Interviewer: The target is a peptidase S9A N-terminal domain-containing protein from Polaribacter filamentus: MGRKKIAISITSQDKEISEIIILDIPSKTRSSEVIKNCWPSGIGGIHWLPDNSGLIYTHIPEIDKNSKNYILNTASVIYKLGDSPKNSKTLFSKTNNPELDLKSKDFCIIYFWNQTDKYLIAKVGGIGFKDYYYAPVNSITNKKIQWKPLFKKNIK

The starting binder is a nanobody: QVQLVESGGGLVQAGGSLRLSCVVSGSISRFYVRGWYRQAPGKQRELVAAINFGGYTEYVDSVKGRFTISKDNAKKTVYLQMNSLKPEDTADYFCNLGTLGPFDEYVWGQGTQVTVSS

Predicted starting complex, target first:
């Protein structure tokens, strides 16, 4: 019998950007931290770690619609419960993964593979062809995840 | 249930302009990208232009500088402004909406015909 926590993604009616609050169900208390600048939950990309120690989500550095950088340079990050969201570790981004030739307008999304908790899938959200990568879940503790291509490109 | 209805196609002389509209019925909240594709007789469907939910765009090279994709989220509408039309632009034009999840999923309209006469 472990405690259950839920992550609630909140998007205002006229906004496309979400915030996450964390609620402890047995005590009905919430974390004092609000995770801001989140990829919209309706599109996906928010996942508990298998051990429930934290969340993976896509962070959007700039959410001001008037900025030239609006929704650019997104990153999949891991947030550990009890930490500040500002300390979240980047797992997948243009900055951290220059070998993948990501563009600033690409969205960097992580999913768990199928029904197993052993692998992560990193998906590049772009227009047209989309790239997929994978890595073992235990590589989260590495300084840098070594993302491997999931599918070979069909030349014909 | 999401449905897409294109309009604005027709017959136009070379050098002319048309504006295509794609009206979305239903919720658009799960769709990351909106696009216009075209298919000429005997050819494969090709991307013409796309716009993501943040307003960033891409175009096929053959239409750059001539075509402009835009969106109006309040009206749930995607537009394609086509200027300096050429006979080679003659095709059925389809709008689509795409999701970004573990699977690539698209919803397509029925299409609207554009015919450019010389």
């Amino acid at each position: 019998m472990g405690r259950k926590k839920i992550a609630i993604s909140i998007t205002s009616q006229d906004k496309e950007i979400s915030e996450i609050i964390i609620l402890d169900i047995p005590s009905k208390t919430r974390s004092s931290e609000v995770i801001k600048n989140c990829w919209p939950s309706g599109i996906g990309g928010i996942h508990w770690l298998p051990d429930n120690s934290g969340l993976i989500y896509t962070h959007i550095p700039e959410i001001d619609k008037n900025s030239k950088n609006y929704i650019l340079n997104t990153a999949s990050v891991i947030y550990k419960l009890g930490d500040s969201p500002k300390n979240s570790k980047t797992l997948f981004s243009k900055t951290n993964n220059p070998e993948l030739d990501l563009k600033s307008k690409d969205f960097c999304i992580i999913y768990f593979w199928n029904q197993t908790d052993k692998y992560l899938i990193a998906k590049v959200g772009g227009i047209g062809f989309k790239d997929y990568y994978y890595a073992p879940v235990n590589s989260i503790t590495n300084k840098k995840i070594q993302w491997k291509p999931l599918f070979k490109k069909n030349i014909k | 249930q999401v449905q897409l209805v294109e309009s604005g196609g027709g017959l136009v002389q070379a050098g002319g302009s048309l504006r295509l509209s794609c009206v979305v019925s239903g919720s658009i909240s799960r769709f990351y990208v909106r696009g216009w594709y075209r298919q000429a007789p005997g050819k494969q469907r090709e991307l013409v232009a796309a716009i993501n939910f943040g307003g960033y765009t891409e175009y096929v090279d053959s239409v750059k500088g001539r075509f402009t994709i835009s969106k109006d989220n309040a009206k749930k509408t995607v537009y394609l402004q086509m200027n300096s039309l050429k006979p080679e632009d003659t095709a059925d034009y389809f709008c689509n909406l795409g999701t970004l999840g573990p699977f690539d999923e698209y919803v397509w309209g029925q299409g609207t015909q554009v015919t450019v006469s010389s």

Where do they meet?

Designer: The binder's three CDR loops cover target W39, F107 and I127, a hydrophobic surface flanked by K105, K123 and K130. Numbering runs sequentially along each chain, not by antibody convention. All structures and outcomes here are computed predictions, with no binding measured.

Interviewer: What do F53G and G54M do?

Designer: In CDR2, F53 lies against target E16, W39, I71 and F107, while G54 grazes target Y70 and I71. The modelled interaction gets much weaker. No reliable pose emerges, so contacts cannot explain why.

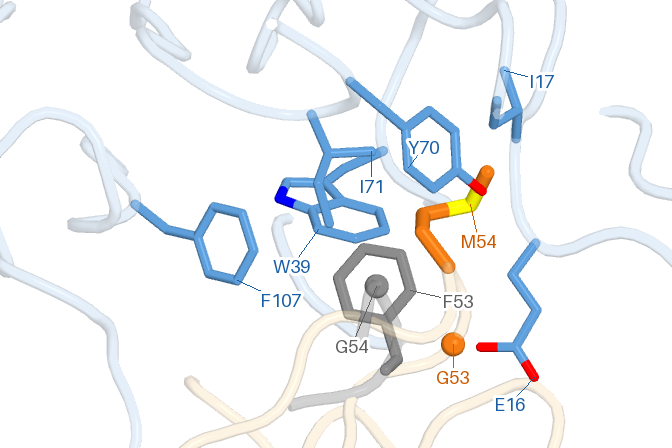
F53G and G54M near target W39, I71 and F107, with old side chains gray, new ones orange and target residues blue. Throughout, dashed lines are the polar contacts of just the one model drawn; some don't hold up in repeat predictions, and the text doesn't count them.

Interviewer: And E58D with G98Q?

Designer: E58 in CDR2 forms a salt bridge with target K105 and touches I127; G98 in CDR3 has no steady partner. The predicted effect is positive, making this the parent sequence. D58 only brushes target I127, while Q98 just reaches target G126, G128 and I155. Added packing elsewhere, including framework Y37 against target I155, may help.

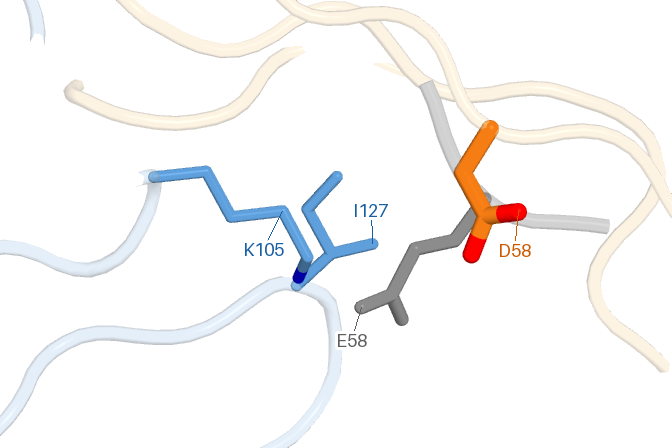
E58D beside target K105 and I127.

Interviewer: What about Y56L and F103L?

Designer: Y56 in CDR2 rests on target K105; F103 in CDR3 lacks a lasting contact. The pair is predicted to be very damaging. Neither leucine changes that pattern, but binder V33 leaves target I127, suggesting disturbed packing nearby.

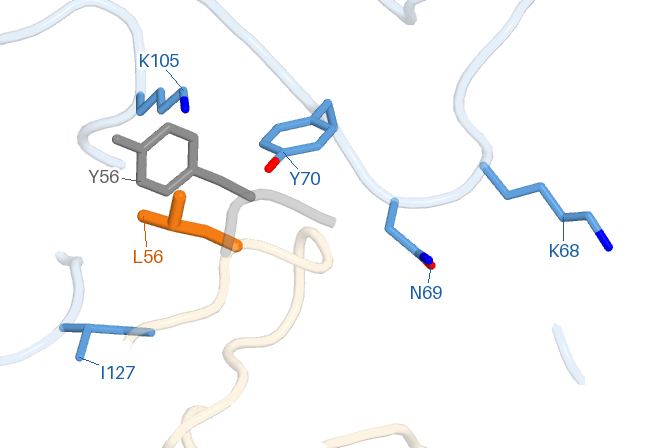
Y56L near target K68, Y70 and K105.

Interviewer: How do A50V and G55Q fare?

Designer: These CDR2 residues touch target I127 and, faintly, Y70, respectively. Predicted binding diminishes sharply. V50 retains its partner, Q55 has none, and the pose shifts, possibly to accommodate the added bulk.

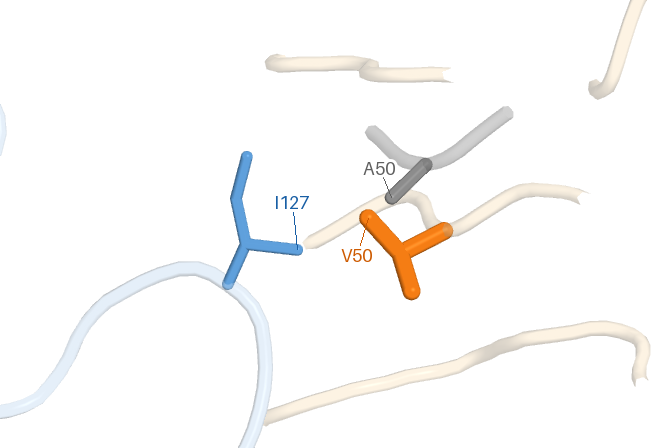
A50V beside target I127.

Interviewer: What about A50D with Y106D?

Designer: A50 meets target I127, and Y106 in CDR3 meets target I155. The predicted effect is strongly negative. D106 gains a salt bridge to target K130, but D50 sits against target I127, where burying a charge is probably costly.

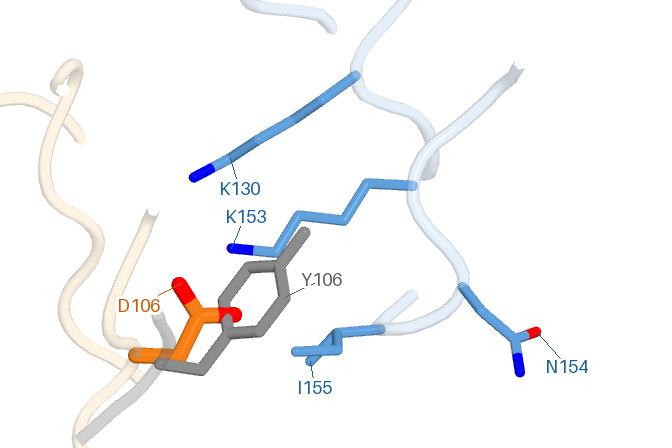
Y106D near target K130, K153 and I155.

Interviewer: And R30S with N96E?

Designer: R30 in CDR1 skims target I43, and N96 in CDR3 skims target I155. The modelled interaction becomes far weaker. S30 grazes target G42 and E96 has no partner. The binder shifts and sheds packing against target I127, K130 and I155, which may explain the drop.

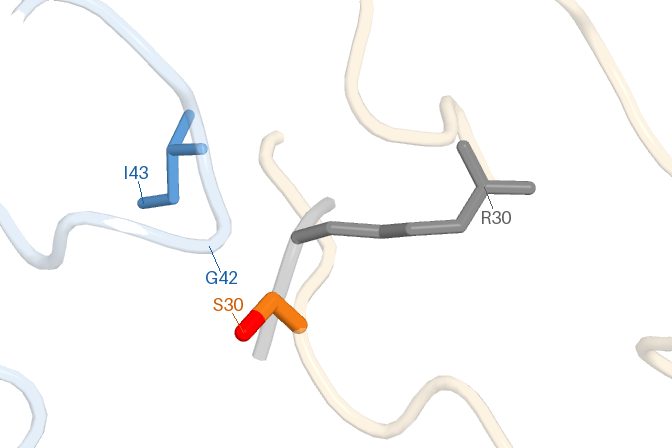
R30S near target G42 and I43.

Interviewer: What happens with N52L and F53L?

Designer: N52 hydrogen-bonds to the target K105 backbone and touches F107; F53 contacts target E16, W39, P40, I71 and F107. These replacements are predicted to boost binding, and both are kept. L52 nestles among target K105, F107 and I127, while L53 trades target F107 for I43. Leucine plausibly suits that greasy patch better than asparagine.

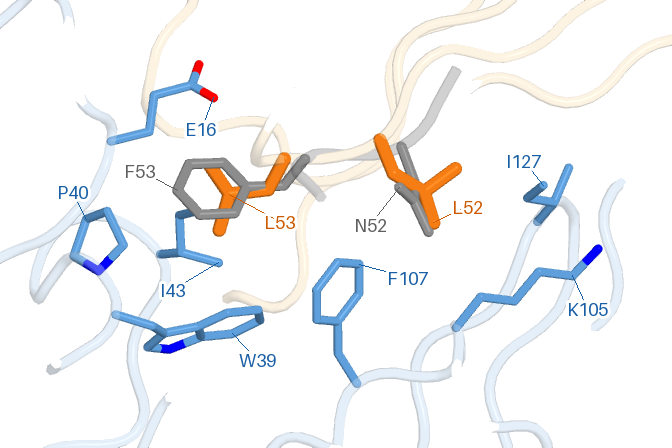
N52L and F53L among target W39, K105, F107 and I127.

Interviewer: How about Y32S and T99Y?

Designer: Y32 in CDR1 covers target W39, I43, F107 and G125; in CDR3, the T99 backbone bonds to target K130. The predicted effect is negative. Y99 reaches target G42 and I43, but S32 keeps only target W39, probably being too small to span the patch.

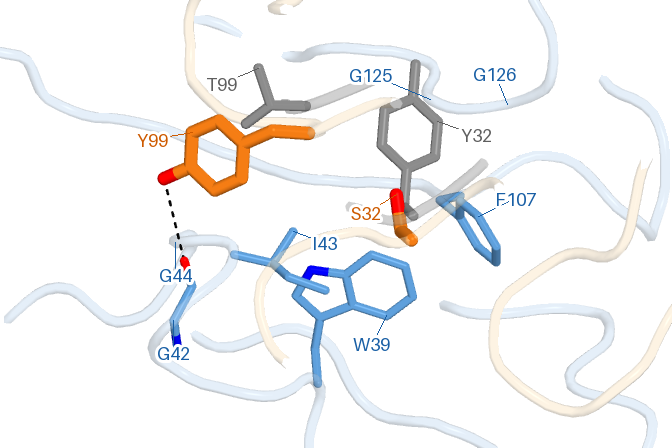
Y32S and T99Y near target W39, G42, I43 and F107.

Interviewer: And the trial of Y56I with Q98G?

Designer: Y56 touches target L72 and K105, and Q98 now hydrogen-bonds to the target backbone at G126 and G128. The modelled interaction weakens greatly. I56 retains only target K105, and glycine has no side chain to make those bonds. Either loss could matter.

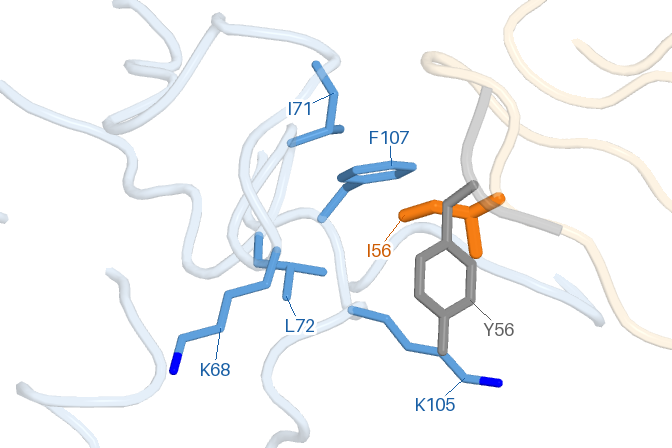
Y56I near target L72 and K105.

Interviewer: What if Y32S comes with G101R?

Designer: Y32 spans target W39, I43, F107 and G125, while G101 in CDR3 has no stable contact. This is predicted to be highly damaging. The R101 backbone bonds to target K123, but S32 holds only target F107, again suggesting that the ring matters.

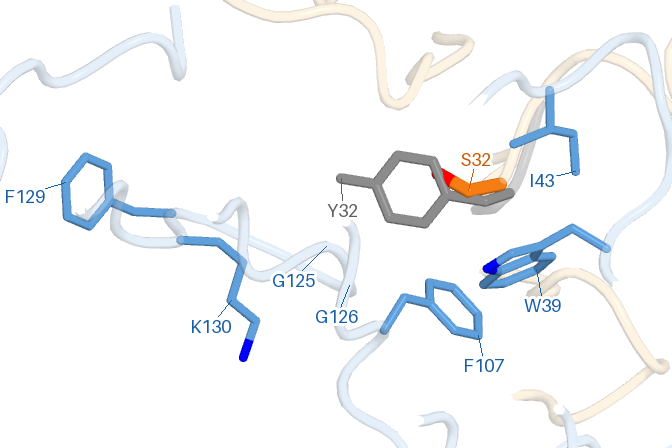
Y32S near target W39, F107 and G125.

Interviewer: What do F31W and T99Q do?

Designer: F31 in CDR1 brushes target I43, and T99 has its backbone bond to target K130. They are predicted to diminish binding. W31 finds no partner and Q99 loses that bond, so the extra bulk seems to buy nothing.

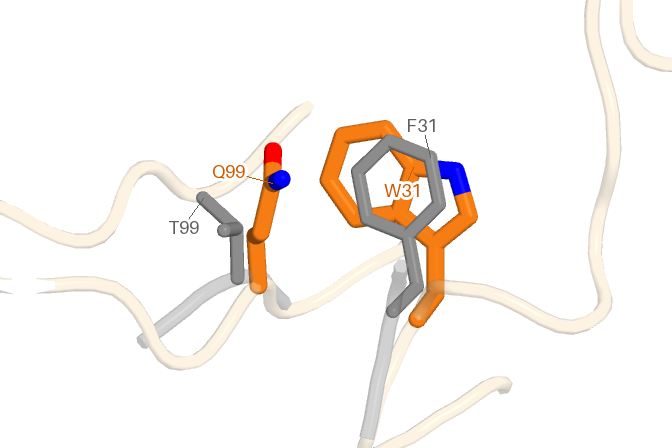
F31W and T99Q, with no target residue close enough to draw.

Interviewer: And L53A with T99S?

Designer: L53 contacts target E16, W39, P40, I43 and I71; T99 bonds to target K130. The pair is predicted to be advantageous and joins the parent sequence. A53 touches just target F107, S99 preserves the backbone bond, and binder Y32 gains hydrogen bonds to the target backbone at G126 and F129. Smaller side chains may let neighbouring loops settle closer.

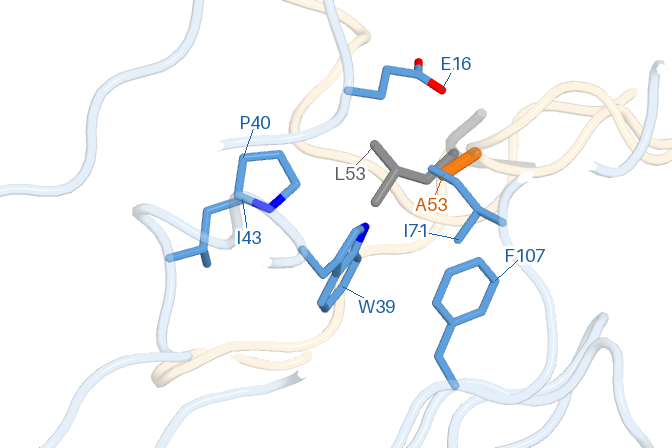
L53A near target E16, W39, I71 and F107.

Interviewer: How do R34Y and Y56E fare?

Designer: R34 in CDR1 makes a salt bridge with target E16. Y56 touches target N69 and K105 and shares a backbone bond with K68. Predicted binding falls steeply. Y34 has no partner and E56 keeps only target K105, so lost charge pairing and lost packing may both contribute.

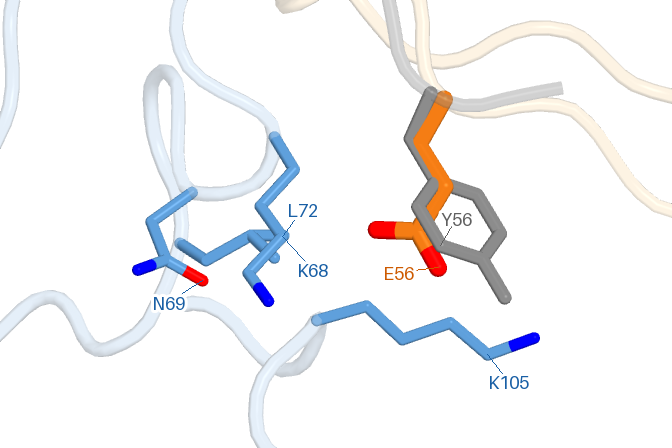
Y56E near target K68, N69 and K105.

Interviewer: What about Y32N and Y106L?

Designer: Both tyrosines combine broad packing with hydrogen bonds to the target backbone, Y32 at G126 and F129, and Y106 at G128, F129, K153 and I155. The modelled interaction gets weaker. N32 retains only target F107, and L106 only target I155. Neither apparently matches the reach of a ring tipped with a hydroxyl.

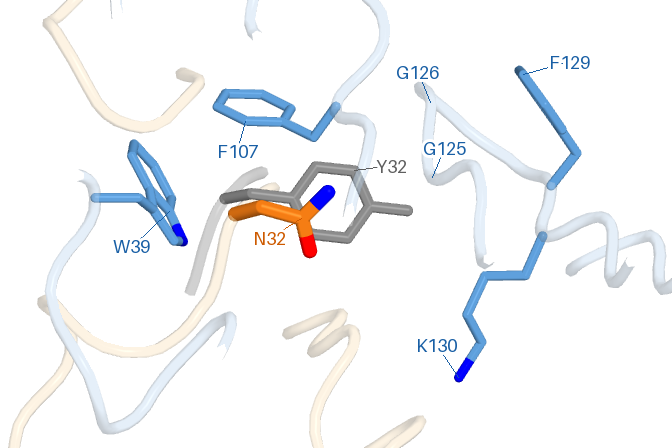
Y32N near target W39, F107, G126 and F129.

Interviewer: And L100S with D104F?

Designer: In CDR3, L100 lies against target I109, K123, V124, G125 and K130. D104's contacts include a salt bridge to target K123 and a hydrogen bond to Y132. The predicted effect is heavily negative. S100 bonds to target G42, I43, Y111 and K123, while F104 moves onto target G128 and F129. These probably cannot replace the lost packing and charge pair.

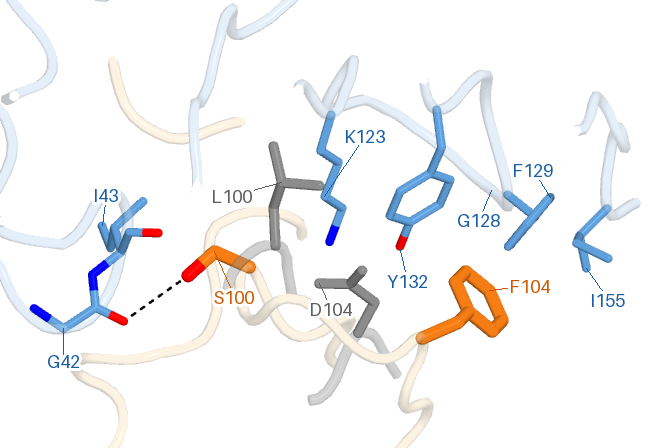
L100S and D104F near target I43, K123, F129 and Y132.

Interviewer: What happens with G101N and Y106R?

Designer: The G101 backbone bonds to target K123, and Y106 lies between target G128 to K130 and K153 to I155. The replacements are predicted to diminish binding greatly. N101 makes only glancing contacts and R106 has no steady one, perhaps repelled by the target's lysines.

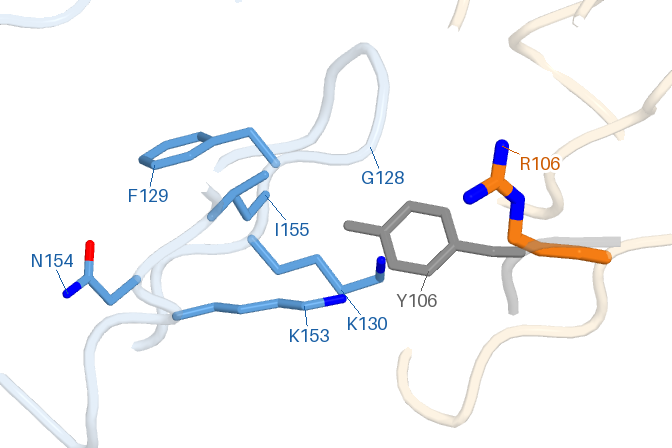
Y106R near target K130, K153 and I155.

Interviewer: How about N96T and P102V?

Designer: N96 grazes target I155, and P102 in CDR3 rests on target Y111. The modelled interaction is much weaker. T96 loses contact, while V102 keeps target Y111 and adds a backbone bond to Y132. These local contacts explain little, though proline may help hold the loop's shape.

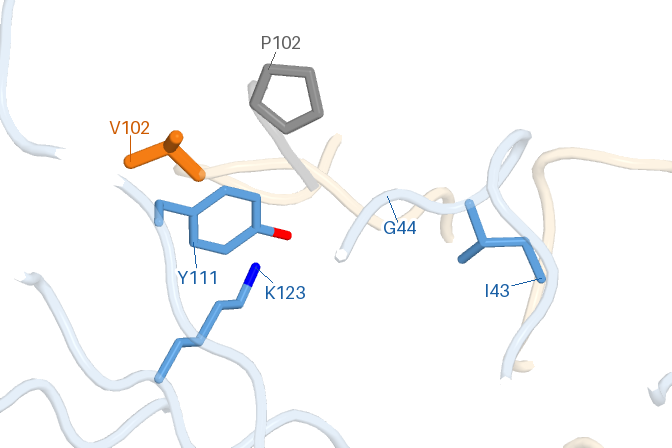
P102V near target Y111 and K123.

Interviewer: And A53F with Q98N?

Designer: A53 touches target F107, and Q98 bonds to the target G128 backbone. This pair is predicted to be damaging. F53 spreads onto target E16, W39, P40, I43 and I71, and N98 bonds to target K130 instead. Binder Y56 loses target K68 and N69, so the added packing may come at a cost nearby.

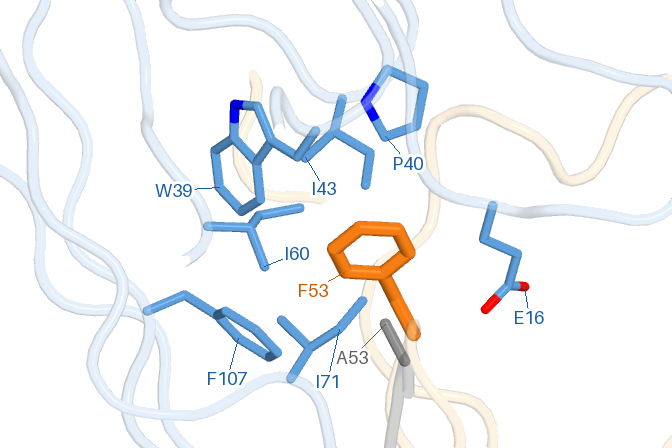
A53F near target E16, W39, I71 and F107.

Interviewer: Which design comes out best?

Designer: The one carrying N52L, F53A, E58D, G98Q and T99S, confidently modelled and predicted to bind far better than the start: QVQLVESGGGLVQAGGSLRLSCVVSGSISRFYVRGWYRQAPGKQRELVAAILAGGYTDYVDSVKGRFTISKDNAKKTVYLQMNSLKPEDTADYFCNLQSLGPFDEYVWGQGTQVTVSS

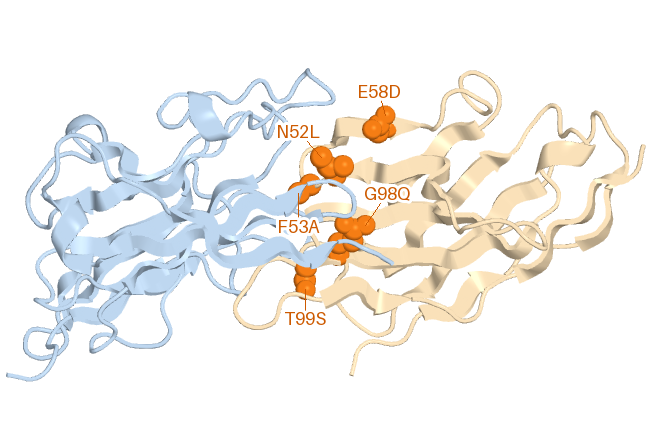
The final complex, with the target pale blue, the binder pale orange and side chains that differ from the start as orange spheres.

Interviewer: What does this target want from a binder?

Designer: Replacements came in pairs, so individual preferences are inferences. The predictions favor tyrosines at binder positions 32 and 106, which pack broadly while bonding to the target backbone, and another at 56 against target K105. They favor L52 against target F107 and I127, L100 against target I109 and V124, and Q98 reaching the target G128 backbone. Charges pair up too: binder D58 with target K105, binder D104 with target K123, and binder R34 with target E16.

They also favor small residues at binder A50, A53 and S99, since more contact at one position need not improve the whole interface. The changes to avoid are removing those tyrosines, adding bulk or charge at position 50, and disturbing CDR3 from L100 to D104.